Researcher: The target is an SCP2 domain-containing protein from Nitrospirota.

Target sequence: MKPTTIGEFFQSLPASLDRDAAEDVTVVYQFDLSGTQGGQYSVQVKDGACTVQAGAHADPQVTISMAGDDCLKLLNGKLNVPASVMTGRLRVSGDMGLAMQLKSLFPTLGA

Starting nanobody, numbered sequentially along the chain: QVQLQESGGGLVQAGGSLRLSCAASGNISSIYIMGWYRQAPGKEREFVAAIARDGGTYYADSVKGRFTISRDNAKNTVYLQMNSLKPEDTAVYYCASQQKEYWGQGTQVTVSS

The predicted pose of the binder on its target:
Amino acid sequence: MKPTTIGEFFQSLPASLDRDAAEDVTVVYQFDLSGTQGGQYSVQVKDGACTVQAGAHADPQVTISMAGDDCLKLLNGKLNVPASVMTGRLRVSGDMGLAMQLKSLFPTLGA
Amino acid sequence: QVQLQESGGGLVQAGGSLRLSCAASGNISSIYIMGWYRQAPGKEREFVAAIARDGGTYYADSVKGRFTISRDNAKNTVYLQMNSLKPEDTAVYYCASQQKEYWGQGTQVTVSS
């Protein structure tokens, strides 16, 4: 499924979790998106499962910040993740190693 | 603290080659992406190439096919092999880490016609 809005993306995200990659992983990702496709979403991975909530989590291990329109482009394969991180178009606060693990946890990102 | 140290710049004739090196030292365990920017006189600093710890590479269109970025993780060193150099490649080349957090001091590359 190729989402056309940020809400559609986050609604579909739990179903895309690679459960083998999520084994023994405990992490909260916070997405802070700006602009017209903006919003705040937290993604919790724990016990081989993923839950998504709108809003800000009190204690995320990783915060990912970017324009919401850029996030949609990235999710549709129109932006390269490492290049976006290199240039600051996608900003990461917290554990960069856990941020880089997102692709393993959700292998359909950018497909 | 992270230090980035460039080397390998110099003067070369058009069509020639140079290899730049960037050695990283200090608290480098959190650095997953390194790369190169360049700045020609009177111009803004522009992205050239980047390499991720897993070996993924990314190039600006203007250098694609001529430049190759590589990484030696054991030496914490990133290389930029620059082939088929043109006068418009003349610039100060800067090594940088992800999110432009750390920068080297730059190394001059001059390509004569």

Modeller: Every structure and outcome here is computed, and none comes from measurement.

Researcher: The first step is Glu101Asp in the binder's CDR3, where the glutamate has no stable contact with the target. Is affinity likely to rise or fall?

Modeller: Likely neither. The shorter aspartate forms a salt bridge with target Arg91, but exposed charge pairs often gain little over contact with water, which may apply here. The starting design remains the incumbent.

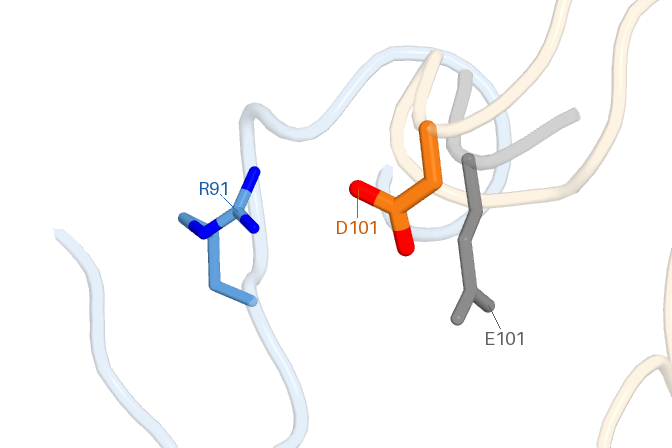
Glu101Asp beside target Arg91, with the old side chain gray, the new one orange and target residues blue. Each close-up shows one of several predicted models, with close polar atoms joined by dashes; the text follows the consensus of the predictions, so the two can differ.

Researcher: Thr57 in CDR2 makes no lasting target contact. Is Thr57Ser predicted to improve on the incumbent?

Modeller: Yes, and it becomes the new incumbent. Ser57 makes a backbone hydrogen bond to target Asn80, while binder Tyr58 loses contact with target Pro82. Removing threonine's branch may let the loop settle differently.

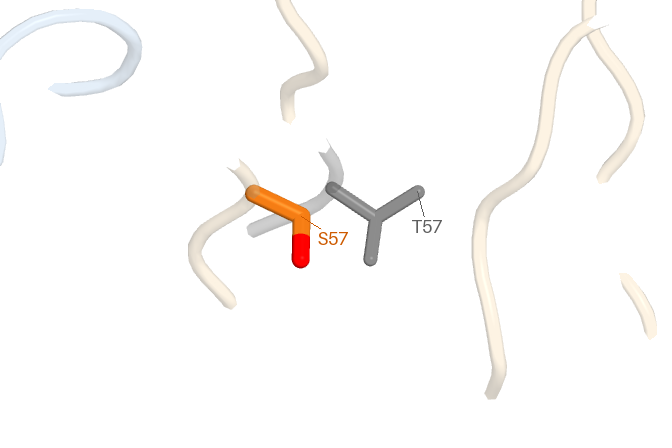
Thr57Ser, with no target residue close enough to draw.

Researcher: Binder Ala96 in CDR3 just grazes target Met86. Tell me what Ala96Trp does to affinity.

Modeller: It lowers predicted affinity sharply, and no reliable binding arrangement emerges. There is probably too little room beside the methionine for tryptophan's double ring.

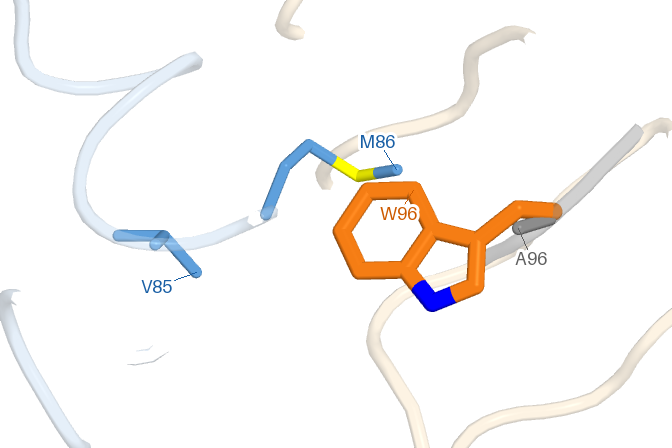
Ala96Trp laid onto the earlier pose, with target Val85 and Met86.

Researcher: Ser57 has that backbone hydrogen bond to target Asn80. Is Ser57Ala likely to gain or lose affinity?

Modeller: Affinity probably holds, so serine stays. Alanine only brushes Asn80, which suggests that neither the hydrogen bond nor the hydroxyl is essential. A small, unbranched side chain may be what serine and alanine both offer over threonine.

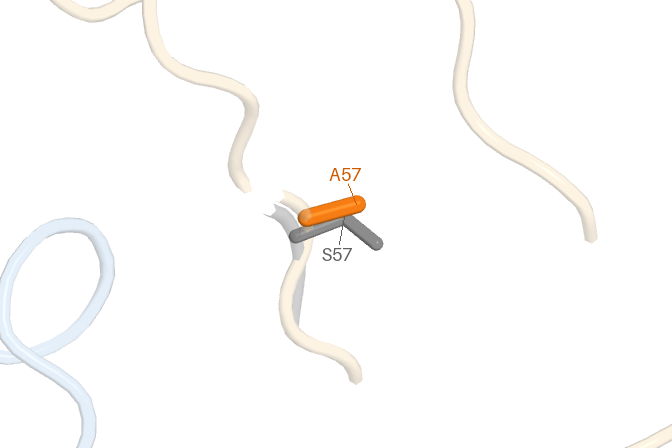
Ser57Ala, with no target residue near enough to show.

Researcher: Gln99 in CDR3 pairs backbone to backbone with target Val85, rests against Val85 and Val92, and hydrogen-bonds to the Val92 backbone. Would Gln99Leu be an improvement?

Modeller: No, it is predicted to be a large setback, with no dependable model of the complex. Leucine suits valine neighbours in principle, but its side chain cannot hydrogen-bond, so it probably leaves the Val92 backbone without a partner.

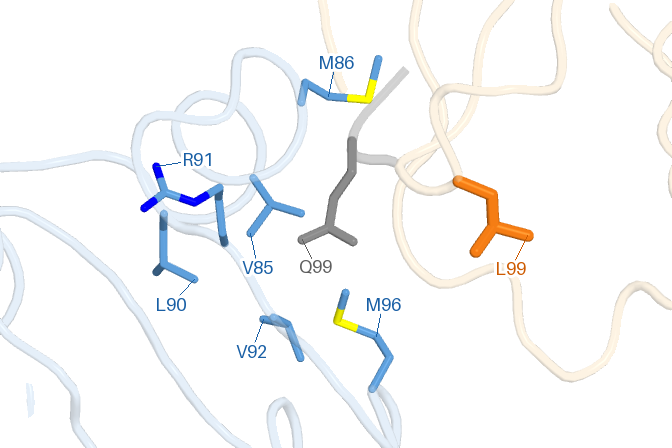
Gln99Leu laid onto the earlier pose, with target residues including Val85 and Val92.

Researcher: Tyr32 in CDR1 lies against target Met96, Gly97 and Met100. What does Tyr32Arg do to affinity?

Modeller: Predicted affinity falls steeply, and the binder's placement becomes uncertain. Methionines and a glycine offer a largely nonpolar helix surface, which probably suits a flat ring much better than a flexible, charged chain.

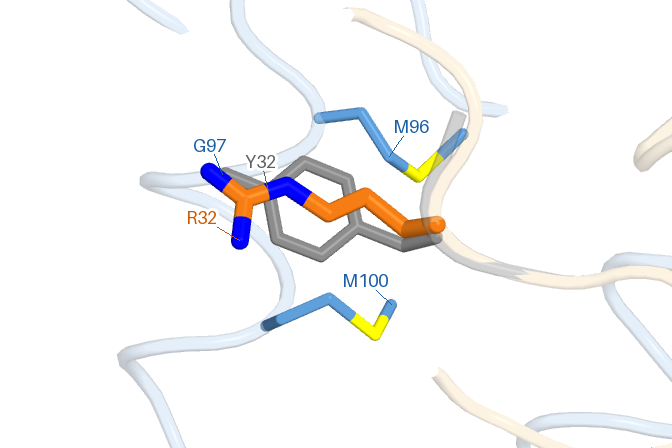
Tyr32Arg with target Met96, Gly97 and Met100.

Researcher: Assess Tyr32Trp, replacing the same tyrosine on that methionine patch.

Modeller: It is likely to lose affinity, though less than with arginine. Tryptophan keeps target Met100 but trades Met96 and Gly97 for Val81 and Val85. Elsewhere, binder Tyr37 loses its hydrogen bond to the target's Met86 backbone, Phe47 leaves target Thr87, and Gln98 leaves target Met96. The larger ring seems to shift the binder out of its fit.

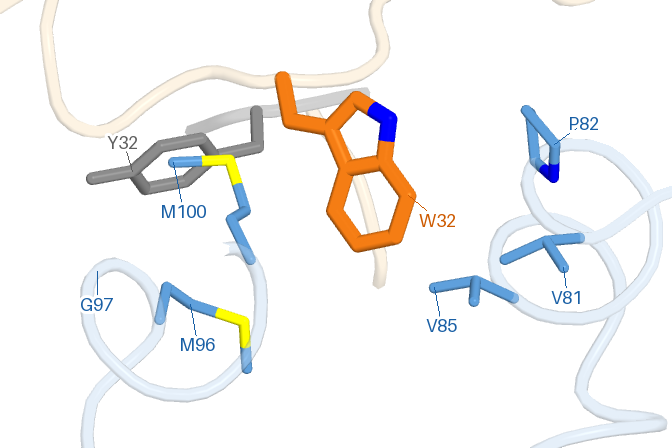
Tyr32Trp with target residues including Val81, Val85 and Met100.

Researcher: Back to Gln99, which meets target Val85 and Val92. Is Gln99Asn predicted to beat the incumbent?

Modeller: No, it comes out far worse and has no trustworthy pose. Asparagine keeps the amide but is one carbon shorter. Taken with leucine, this suggests that the site needs both glutamine's reach and its polar tip.

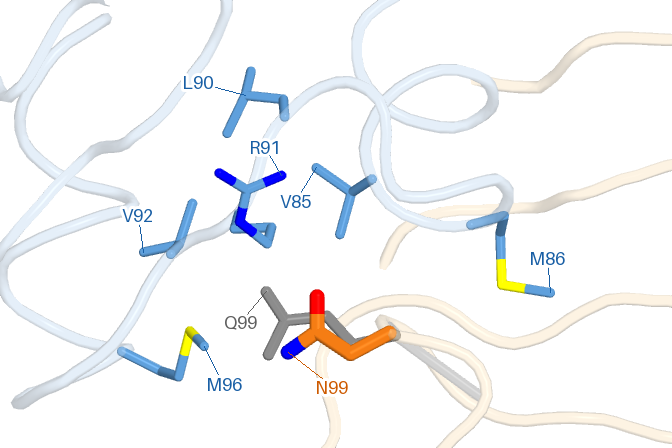
Gln99Asn with target residues including Val85 and Val92.

Researcher: Ile33 in CDR1 nestles against target Pro82, Val85 and Met86. Tell me the effect of Ile33Thr.

Modeller: It greatly lowers expected affinity, and no convincing complex forms. Threonine is branched like isoleucine but smaller and polar, so it probably underfills this hydrophobic patch and buries a hydroxyl there.

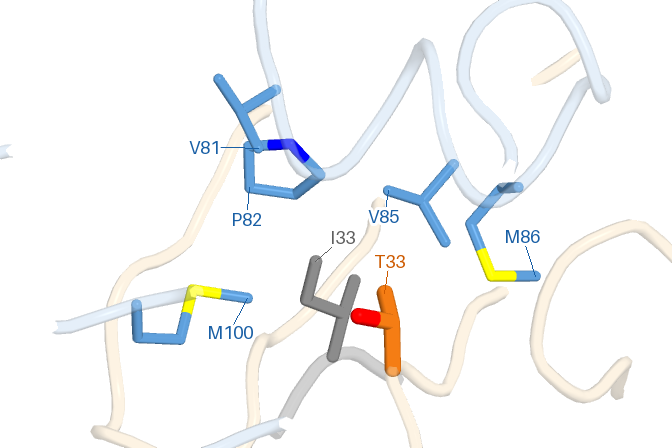
Ile33Thr with target residues including Pro82, Val85 and Met86.

Researcher: Gly35 in CDR1 makes only glancing contact with target Met86. Is Gly35Asn likely to gain or lose affinity?

Modeller: It is likely to lose a great deal, and the docking is unresolved. Glycine's lack of a side chain may leave the space that Met86 occupies, and asparagine would crowd it with a polar group.

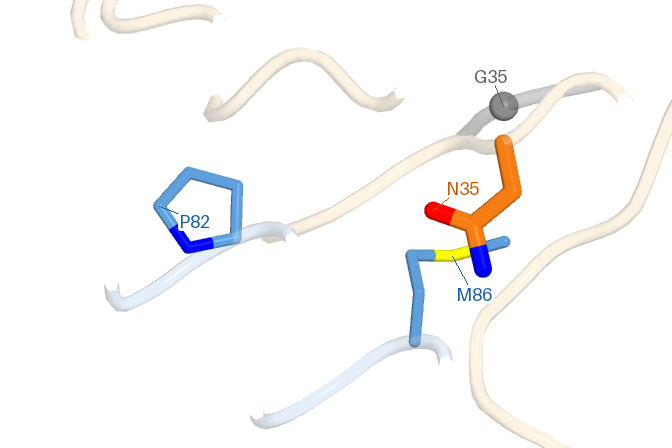
Gly35Asn laid onto the earlier pose, with target Pro82 and Met86.

Researcher: Gly56 in CDR2 lightly touches target Pro82. Does Gly56Tyr improve on the incumbent?

Modeller: No, the prediction is worse. The tyrosine sits against Pro82 and hydrogen-bonds to target Asn80, and binder Gln98 picks up target Val85. These added contacts do not explain the loss.

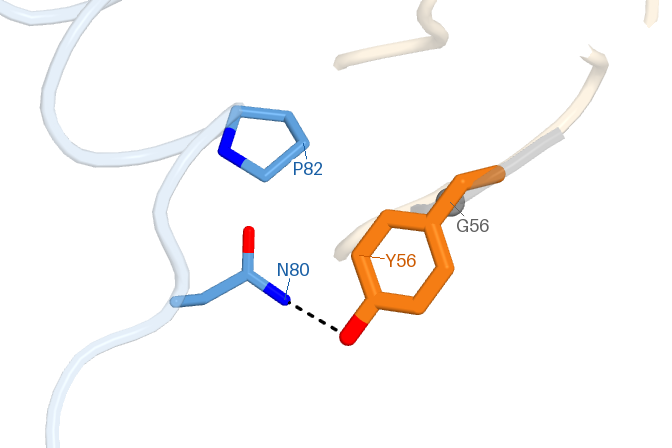
Gly56Tyr with target Asn80 and Pro82.

Researcher: What does Gly56Leu do to affinity, starting from the same glycine near target Pro82?

Modeller: It leaves predicted affinity about unchanged, so the incumbent stands. Leucine leans on Pro82, but covering the proline with nonpolar bulk apparently brings no net benefit.

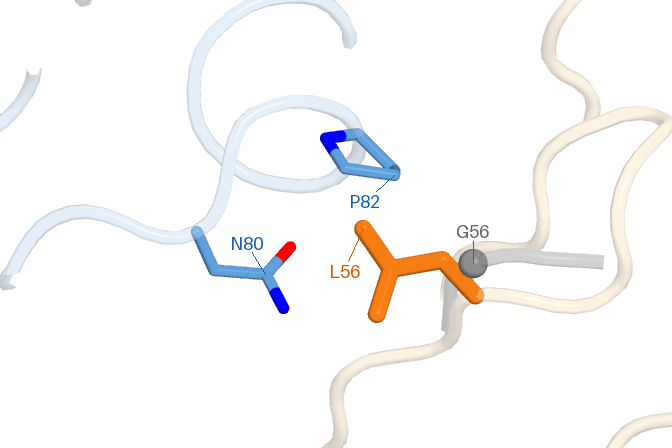
Gly56Leu with target Asn80 and Pro82.

Researcher: Assess Gly56Glu, again at the glycine that skims target Pro82.

Modeller: It is likely to gain affinity, and it joins Ser57 in the incumbent. Glutamate also rests on Pro82, while binder Lys100 loses contact with target Thr87. Since tyrosine and leucine reach the proline without helping, the negative charge is the likelier cause. Target Lys103 is nearby, although no salt bridge appears at this step.

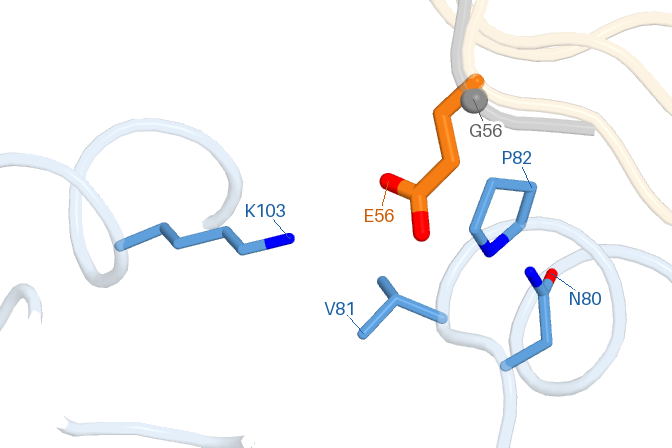
Gly56Glu with target Asn80, Val81, Pro82 and Lys103.

Researcher: Tyr58 in CDR2 now lies against target Asn80 and Ala83. Is Tyr58Trp predicted to be an improvement?

Modeller: Yes, and it is carried forward. Tryptophan keeps the same partners. In the binder, Phe47 gains contact with target Ala83, while Tyr37 and Ala50 stop pressing on target Met86. The broader ring may cover this surface more fully, though the contacts alone do not settle the reason.

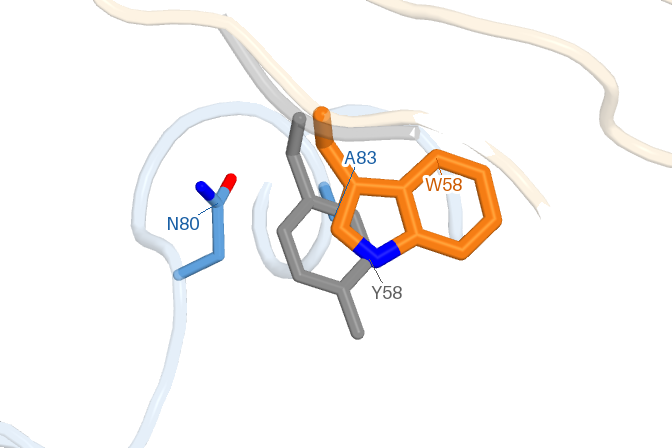
Tyr58Trp with target Asn80 and Ala83.

Researcher: Ser97 in CDR3 is at the fringe of target Met86. Tell me what Ser97Met does to affinity.

Modeller: It lowers predicted affinity severely. The new methionine makes just as faint a contact with Met86, so the contacts give no explanation. The longer side chain might disturb CDR3 itself.

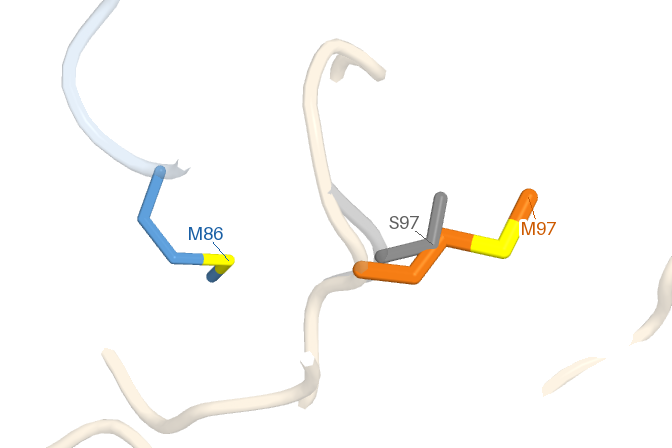
Ser97Met with target Met86.

Researcher: Tyr32 still covers target Met96, Gly97 and Met100. Is Tyr32Ser likely to gain or lose affinity?

Modeller: It is likely to lose heavily, with no well-defined binding mode. Serine keeps a hydroxyl but removes the ring. Together with arginine and tryptophan, this points to a need for an aromatic side chain of about tyrosine's size.

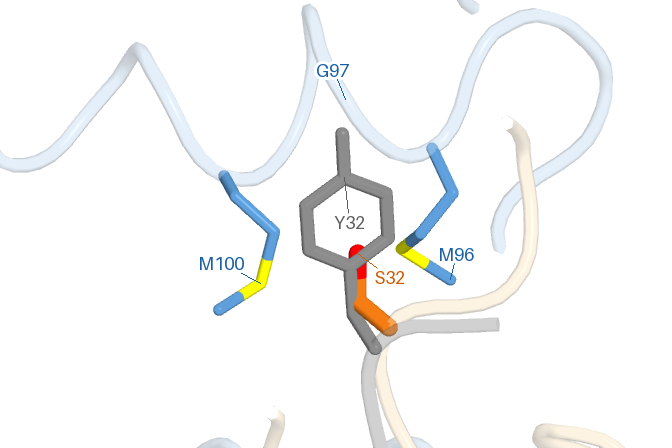
Tyr32Ser with target Met96, Gly97 and Met100.

Researcher: Gln98 in CDR3 rests on target Met96. Would Gln98Phe improve on the incumbent?

Modeller: No, it is predicted to be much worse, and the binder cannot be placed with confidence. Aromatic rings often suit methionine, but this rigid one may not fit where the slimmer, flexible glutamine does.

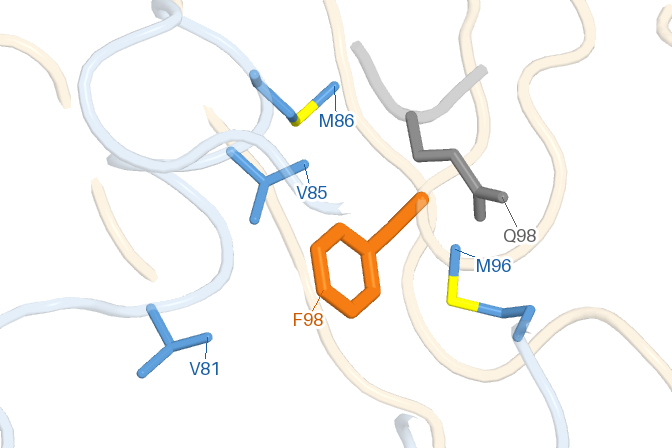
Gln98Phe with target Val81, Val85, Met86 and Met96.

Researcher: Which design is best overall?

Modeller: The one carrying Gly56Glu+Thr57Ser+Tyr58Trp, all in CDR2. It is predicted to be far better than the start, with a confidently modelled interface.

Final sequence: QVQLQESGGGLVQAGGSLRLSCAASGNISSIYIMGWYRQAPGKEREFVAAIARDGESWYADSVKGRFTISRDNAKNTVYLQMNSLKPEDTAVYYCASQQKEYWGQGTQVTVSS

In this model, binder Asp54 and Glu56 both form salt bridges with target Lys103, supporting the charge explanation, and binder Lys100 again touches target Thr87.

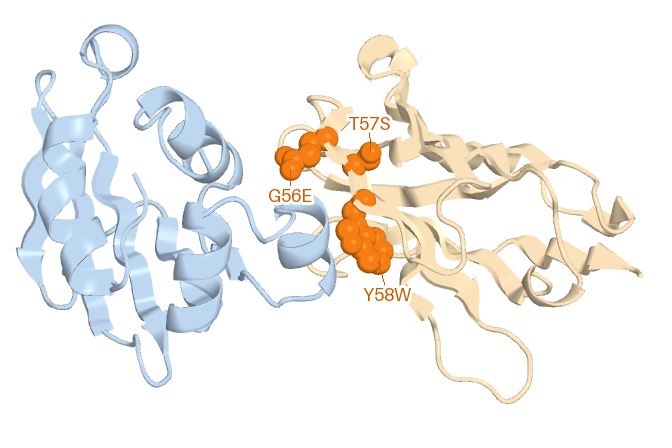
The final complex, with the target pale blue, the binder pale orange and the changed side chains as orange spheres.

Researcher: What does this target want from a binder?

Modeller: The predictions favor a close fit around its hydrophobic helix surfaces. Binder Ile33 supplies nonpolar bulk against target Pro82, Val85 and Met86, and Tyr32 lays a suitably sized ring over target Met96, Gly97 and Met100. Gln99 provides the reach and amide to hydrogen-bond to the target's Val92 backbone, while Gln98 rests on target Met96. The framework contributes too, with Tyr37 bonding to the target's Met86 backbone and Phe47 covering target Ala83, Met86 and Thr87.

In CDR2, the predictions favor an acidic residue at 56 near target Lys103, a small unbranched one at 57, and tryptophan at 58 over target Asn80 and Ala83. They argue against enlarging binder positions 35, 96 and 97 around target Met86, placing tyrosine at 56 or phenylalanine at 98, and replacing Tyr32, Ile33 or Gln99, even with the close relatives tried here.